Interviewer: The target is a peptidase C39-like domain-containing protein from unclassified Okeania.

Target sequence: MPTSTADNVKKNIPMPYLSQVDNKYEPYAACNITCAAMCLMNFGIKGDGSERQLEDQLFTRALAKGWNRFSPQGIKHLIESYGVSDRLNVNASLDHIYQSLDADRPVIIHGFFTSPGHIIVIKGYTEKGHFLVNDPYGELIANGWYYEVNNYDEPNRGENLIYSKWLIGAACGSWSAGEAKVFYSSINNSELTAINSLWIHSVGK

Starting minibinder: MTDEEYREKLKELLEEIVKLLEEIRRRGKLDIKLALKGRKIYHELRKAYWFPDELDDETVEKLIEEGEEFIEELEEVLER

Co-folded model of the target and the binder:
């Protein structure tokens, strides 16, 4: 007889899902602008018609303004250029993420989900504290640390995923994807609560 | 040093430290104490590299020295 305690969603900030792999510009390196676009759309920002998609408009704006989309400051400038607040914290703990979500501020987080690094949106959490995310690249399979990438037939693999707090701590508190994989397999509660090196954007009004 | 010279040095330290930590891990010599120290040093150097305007020169120079000392420590682990 199977017995389990369900882990219900406690917080969920609604927003559209956007896949980076269908972006006009650099679809395999566009997680930064795609995450920014999802957060901006949550706050009612729409494209001005200069591009087919908001994230394509963000790409061209960042380029035109000289904002480095690979840097947290460039992401912050881009978001704030639309009148939405980006509270950047590069010394964050998991508690800072929960506090942001409780204030209806989605979180953009940097981590070694991939070898060069990757950026996702955290939009909520479960009663046990696991994170509800939109991952613009697809789904990270933590067993083996590889991606099931969005594709033509399954364009929304990364929508409304649950990434455990252990996965987030390991990916975002590590120095590489290889270390993230190892850390994920061994991380305990003491190590998780001691993390204070997360790079997060708390996005809102 | 100039800001560009600091940035280049920090990049070199980050790359070398990650390289050494990955080799130590591959050889099965990465214990939890060294891993905790590695995560701490990596974070500090990464922050200095990406946020150069938030630290004065003395702080950056101290971090560079700490990174260089850590590289020596990692090299000793590989030699054991």
């Amino acid at each position: 007889m199977p017995t389990s305690t369900a882990d219900n969603v406690k917080k969920n900030i609604p927003m559209p899902y956007l896949s980076q792999v269908d972006n006009k510009y650099e679809p395999y390196a566009a997680c930064n602008i795609t995450c920014a676009a999802m957060c901006l759309m949550n706050f009612g920002i729409k494209g001005d018609g200069s591009e087919r998609q908001l994230e394509d408009q963000l790409f061209t704006r960042a380029l035109a303004k000289g904002w480095n989309r690979f840097s947290p400051q460039g992401i912050k400038h881009l978001i704030e250029s639309y009148g939405v607040s980006d509270r950047l914290n590069v010394n964050a703990s998991l508690d800072h993420i929960y506090q942001s979500l409780d204030a209806d501020r989605p979180v953009i987080i940097h981590g070694f989900f991939t070898s060069p690094g990757h950026i996702i949106v955290i939009k909520g959490y479960t009663e046990k504290g696991h994170f509800l995310v939109n991952d613009p690249y697809g789904e990270l399979i933590a067993n083996g640390w590889y991606y099931e990438v969005n594709n033509y037939d399954e364009p929304n693999r990364g929508e409304n995923l649950i990434y455990s707090k252990w996965l987030i701590g390991a990916a975002c508190g590590s120095w590489s994807a290889g270390e993230a994989k190892v850390f994920y397999s061994s991380i305990n509660n003491s190590e998780l609560t001691a993390i204070n090196s997360l790079w997060i954007h708390s996005v809102g009004k | 040093m100039t800001d560009e010279e600091y940035r280049e040095k920090l990049k070199e330290l980050l790359e070398e430290i990650v390289k050494l930590l990955e080799e130590i891990r591959r050889r099965g010599k990465l214990d939890i104490k060294l891993a905790l120290k590695g995560r701490k040093i990596y974070h500090e150097l990464r922050k200095a590299y990406w946020f150069p305007d938030e630290l004065d020169d003395e702080t950056v120079e101290k971090l560079i020295e700490e990174g260089e000392e850590f590289i020596e420590e990692l090299e000793e682990v590989l030699e054991r």

Designer: The structures and binding effects, however plausible, are all computed predictions rather than measurements.

Interviewer: What does R39M do to the binder?

Designer: It is expected to hurt, so the starting sequence remains the working design. In the binder's second helix, methionine still lies against target W175 and F183, but cannot make arginine's salt bridge to target E179. Binder R25 takes over that pairing, while binder E22 loses its hydrogen bond to W175, so the cost may extend beyond the missing charge.

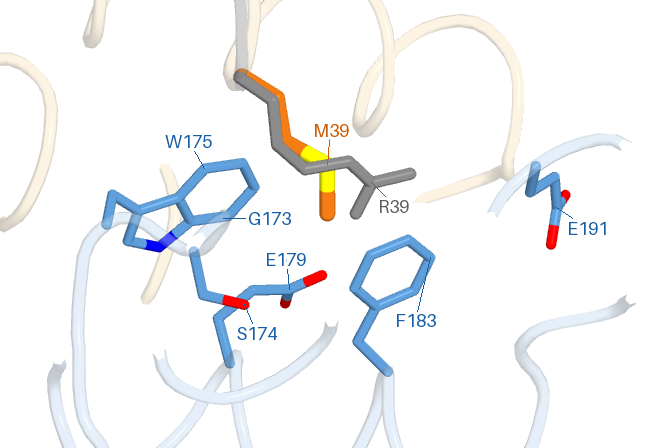
R39M near target W175, E179 and F183, with the old side chain gray, the new one orange and target residues blue. Here and below, any dashes link polar atoms that lie close in one sampled model; the text follows the consensus of the predictions, so the two can differ.

Interviewer: How does E22D fare?

Designer: It is predicted to be very helpful and enters the working design. This first-helix residue hydrogen-bonds to target W175 and S176 before and after, while binder R25 gains a salt bridge with target E179. Aspartate is one carbon shorter, and may hold the same bonds with less flexibility to give up.

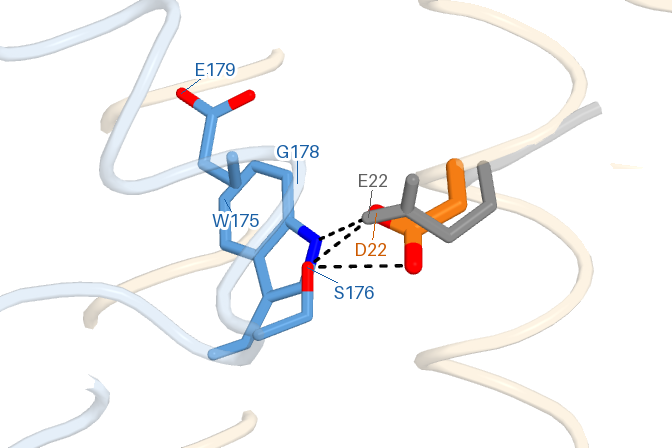
E22D beside target W175, S176 and E179.

Interviewer: What about R39T+K47Q?

Designer: That candidate is predicted to be very harmful and is dropped. In the working design, R39 meets target W175, E179 and F183, while K47, further along the second helix, touches target V90 and hydrogen-bonds to target N91. The altered binder cannot be placed reliably, so there are no new contacts to interpret.

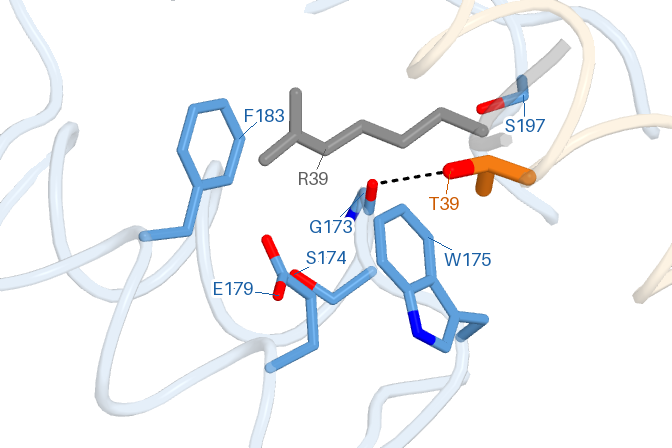
R39T with target W175, E179 and F183.

Interviewer: And L30P+R39K?

Designer: The pair is predicted to be harmless, but offers no gain and is not kept. Lysine preserves arginine's contacts with target W175 and F183 and the salt bridge to target E179, suggesting that either long, positive side chain serves. Proline at binder loop position 30 gives up leucine's contact with W175 at no apparent net cost.

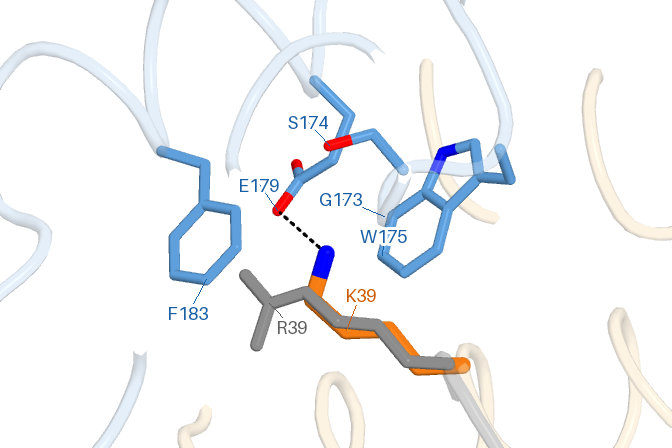
R39K alongside target W175, E179 and F183.

Interviewer: What happens with Y42I+R46W?

Designer: It is expected neither to help nor to hurt, and the working design stands. Both second-helix positions keep their partners, 42 against target W175 and 46 against target W199, although arginine's hydrogen bond to the backbone of target S197 disappears. Nonpolar contact with these tryptophans may matter more than the exact side chain.

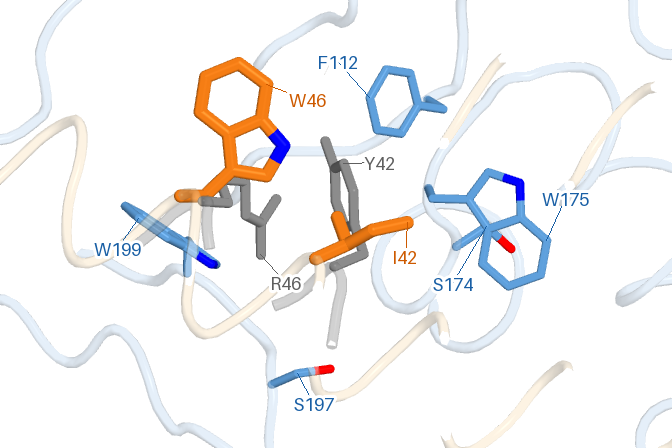
Y42I+R46W near target W175, S197 and W199.

Interviewer: How about D22N+I32T?

Designer: This is predicted to be neutral, so it is set aside. Asparagine keeps aspartate's hydrogen bonds to target W175 and S176, suggesting that length and polarity count for more than charge. Binder position 32, in the second helix, only grazes target E191 either way. Binder R39 loses its salt bridge, so that bond alone seems dispensable.

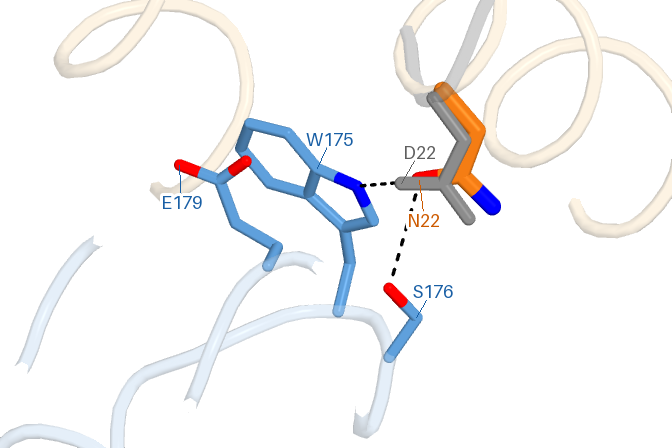
D22N next to target W175, S176 and E179.

Interviewer: What comes of L30F+H43K?

Designer: It is expected to hurt badly and is discarded. Phenylalanine touches target W175 as leucine does. In the binder's second helix, H43 hydrogen-bonds to target N91 and the backbone of target V90, whereas lysine bonds to target N196 instead. Binder K47 also loses its bond to N91. Disrupting that network is a plausible cause, though the bulkier loop residue could contribute.

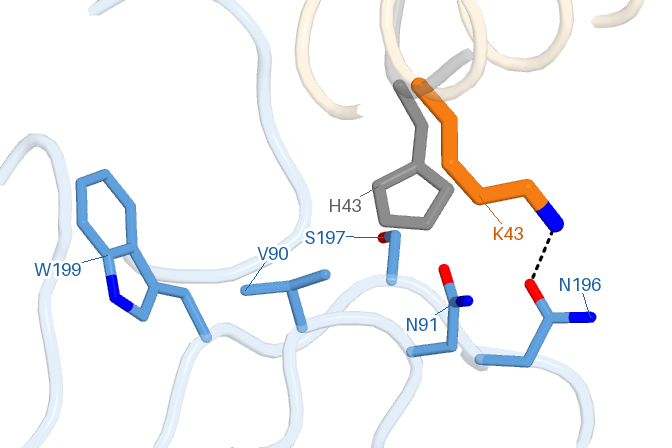
H43K among target V90, N91, N196 and S197.

Interviewer: And L30I+Y42F?

Designer: This pair is expected to help, and both substitutions join the working design. Without tyrosine's hydroxyl, binder F42 rests against target F112 as well as W175, while isoleucine in the loop only brushes W175. A fully nonpolar ring may suit this aromatic patch better, but the two effects cannot be separated.

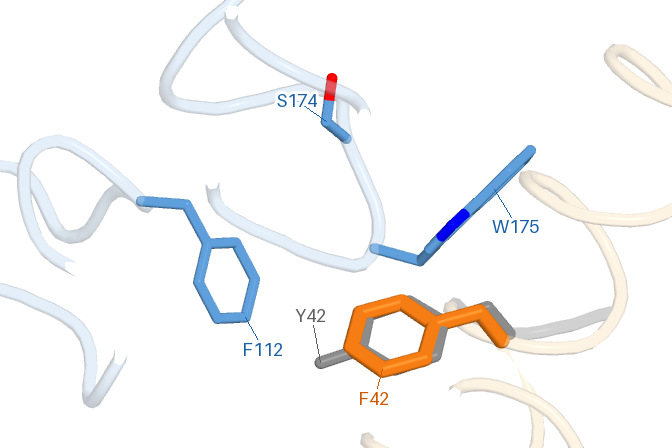
Y42F beside target F112, S174 and W175.

Interviewer: What does R46L+W50Y do?

Designer: It is predicted to be strongly harmful, so neither is kept. Leucine still meets target W199. At the end of the binder's second helix, tyrosine retains most of tryptophan's contacts but no longer reaches target F70. Binder H43 also loses its hydrogen bonds to target V90 and N91. Perhaps the smaller side chains seat this end of the helix less well.

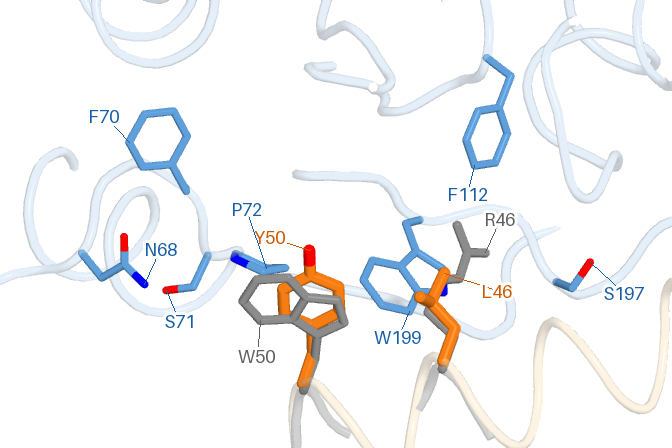
R46L+W50Y with target F70, S71, P72 and W199.

Interviewer: Where does L21M+A35G land?

Designer: The candidate is expected to hurt a great deal and is dropped. The contacts do not explain why: first-helix position 21 still sits against target W175, and second-helix position 35 still skims it. Glycine may destabilize the helix, or flexible methionine may fit less snugly than leucine.

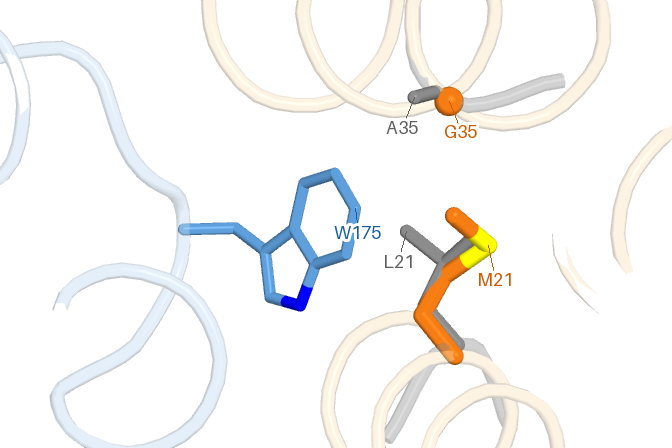
L21M+A35G around target W175.

Interviewer: What about K11M+R25L?

Designer: Together they are predicted to be helpful, and the working design takes both. Leucine, in the first helix, replaces arginine's salt bridge to target E179 with close packing and stays against target V182. Binder I30 gains contact with target W175, and binder R39 packs closer to E179. Better nonpolar packing may be responsible, though position 11, on the same helix and without a lasting target contact, could contribute indirectly.

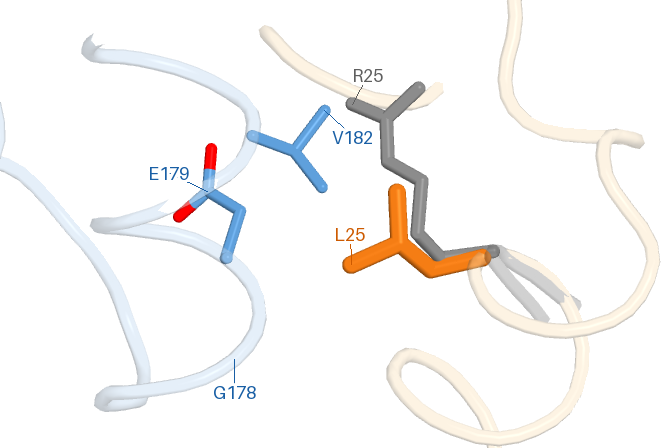
R25L near target G178, E179 and V182.

Interviewer: How does H43I+K47W compare?

Designer: It is predicted to be very harmful, leaving the working design unchanged. Isoleucine still touches target S197 and tryptophan target V90, but the hydrogen bonds to target N91 and the V90 backbone vanish. As with the candidate containing H43K, the loss of histidine's bonds is a likely factor, though neither isolates it.

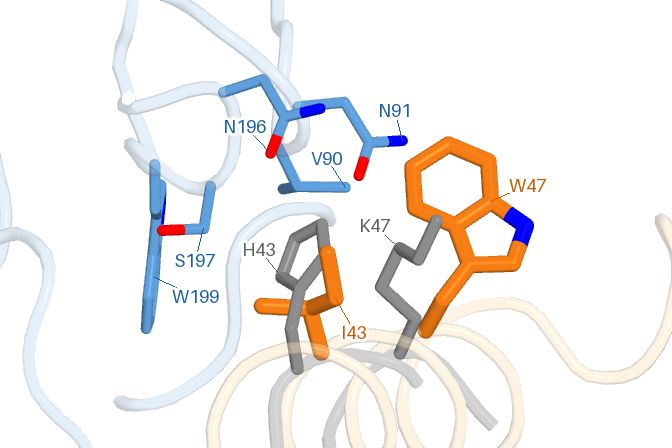
H43I+K47W beside target V90, N91 and S197.

Interviewer: And L21F+A35K?

Designer: These are expected to hurt severely and are not carried forward. Phenylalanine reaches target E179 as well as W175, while lysine makes only glancing contacts. Meanwhile, binder V18 loses its contact with W175, and binder D22 its hydrogen bond to it. The added bulk may crowd the binder residues surrounding that tryptophan.

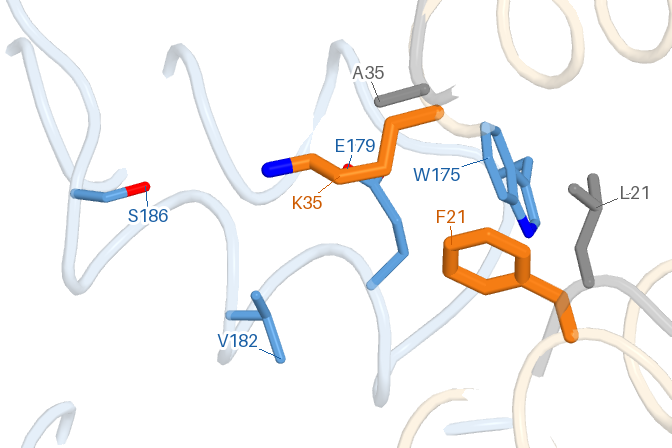
L21F+A35K with target W175, E179 and V182.

Interviewer: What is the outcome for L21I+G38S?

Designer: This too is predicted to be very harmful and is discarded. Isoleucine stays against target W175, and serine in the second helix presses on it where glycine hardly reaches. Yet binder D22 loses its hydrogen bond to W175, and binder I30 its contact. Either isoleucine's different branching or serine's extra volume could spoil a close fit.

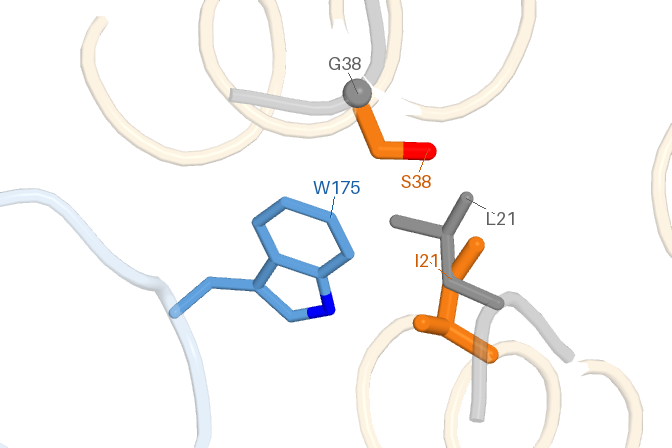
L21I+G38S around target W175.

Interviewer: How about A35Q+R39G?

Designer: It is expected to hurt, so the working design stays. Glutamine gains contact with target W175 and a hydrogen bond to target E179. Glycine, however, surrenders arginine's salt bridge and nearly all its packing, including that on target F183. Glutamine apparently cannot make up the difference, and glycine may also loosen the helix.

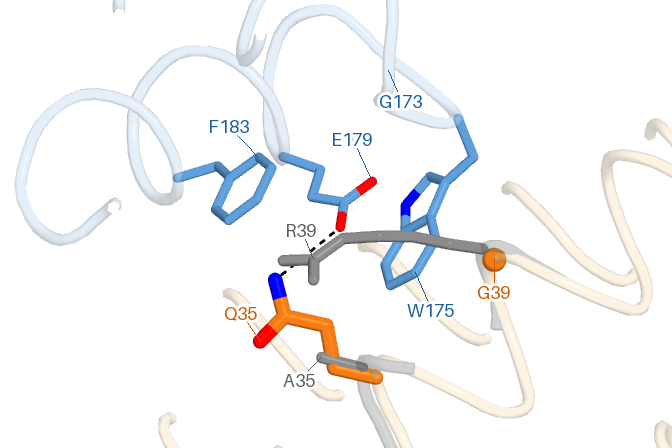
A35Q+R39G near target W175, E179 and F183.

Interviewer: What does K47V do?

Designer: It is predicted to be harmless, with no benefit, and is not adopted. Valine keeps lysine's contact with target W199 but loses target V90 and the hydrogen bond to target N91. That bond therefore looks optional, which strengthens the suspicion that H43 is N91's more important binder partner.

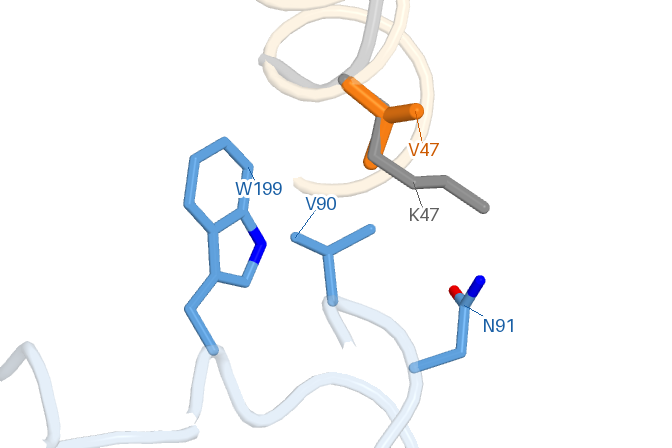
K47V alongside target V90, N91 and W199.

Interviewer: And K47L+F51L?

Designer: The pair is expected to make no real difference and is left out. Binder L47 touches only target V90. In the loop after the second helix, L51 keeps target Q73 and V90 but loses phenylalanine's contacts with target P72, L88 and W199. The contacts do not explain why these losses are tolerated.

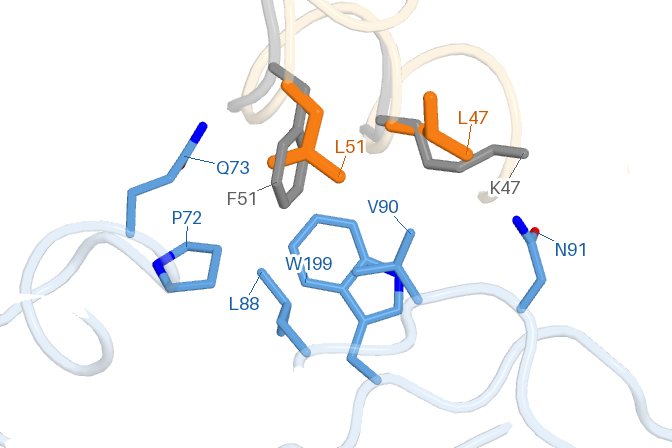
K47L+F51L among target P72, Q73, L88, V90 and W199.

Interviewer: Which design comes out best overall?

Designer: The one carrying K11M+E22D+R25L+L30I+Y42F. It is predicted to bind far better than the start, with a confidently modelled interface.

Final sequence: MTDEEYREKLMELLEEIVKLLDEILRRGKIDIKLALKGRKIFHELRKAYWFPDELDDETVEKLIEEGEEFIEELEEVLER

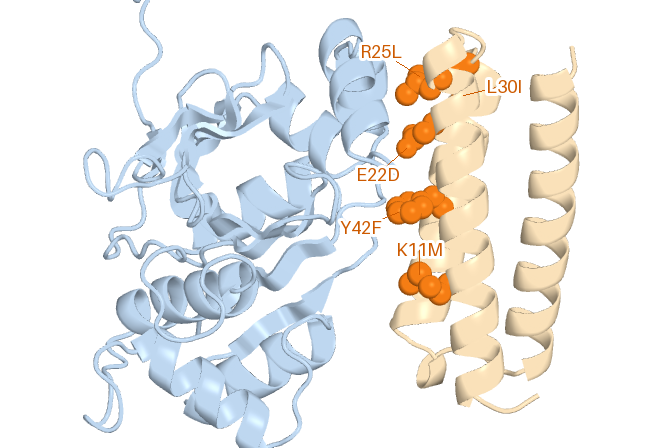
The final complex, with the target pale blue, the binder pale orange and side chains that differ from the start as orange spheres.

Interviewer: So what does this target want from a binder?

Designer: The predictions favor a close, mostly nonpolar fit around target W175, built from binder V18, L21, I30 and F42, with L25 against nearby target V182. The clearest preference is for a short hydrogen-bonding side chain at binder position 22, aspartate or asparagine, facing target W175 and S176. Binder position 39 does best with a long, positive side chain spanning target W175, E179 and F183.

Further along, they favor binder H43 bonded to target V90 and N91, and the broad ring of binder W50 across target F70 and W199. Binder positions 47 and 51 appear more forgiving.

They argue against removing the long, positive side chain at binder position 39, replacing H43, shrinking 46 and 50 together, or altering L21 along with the small A35 or G38. Most of those warnings come from paired substitutions, so they apply more firmly to the combinations than to any single residue.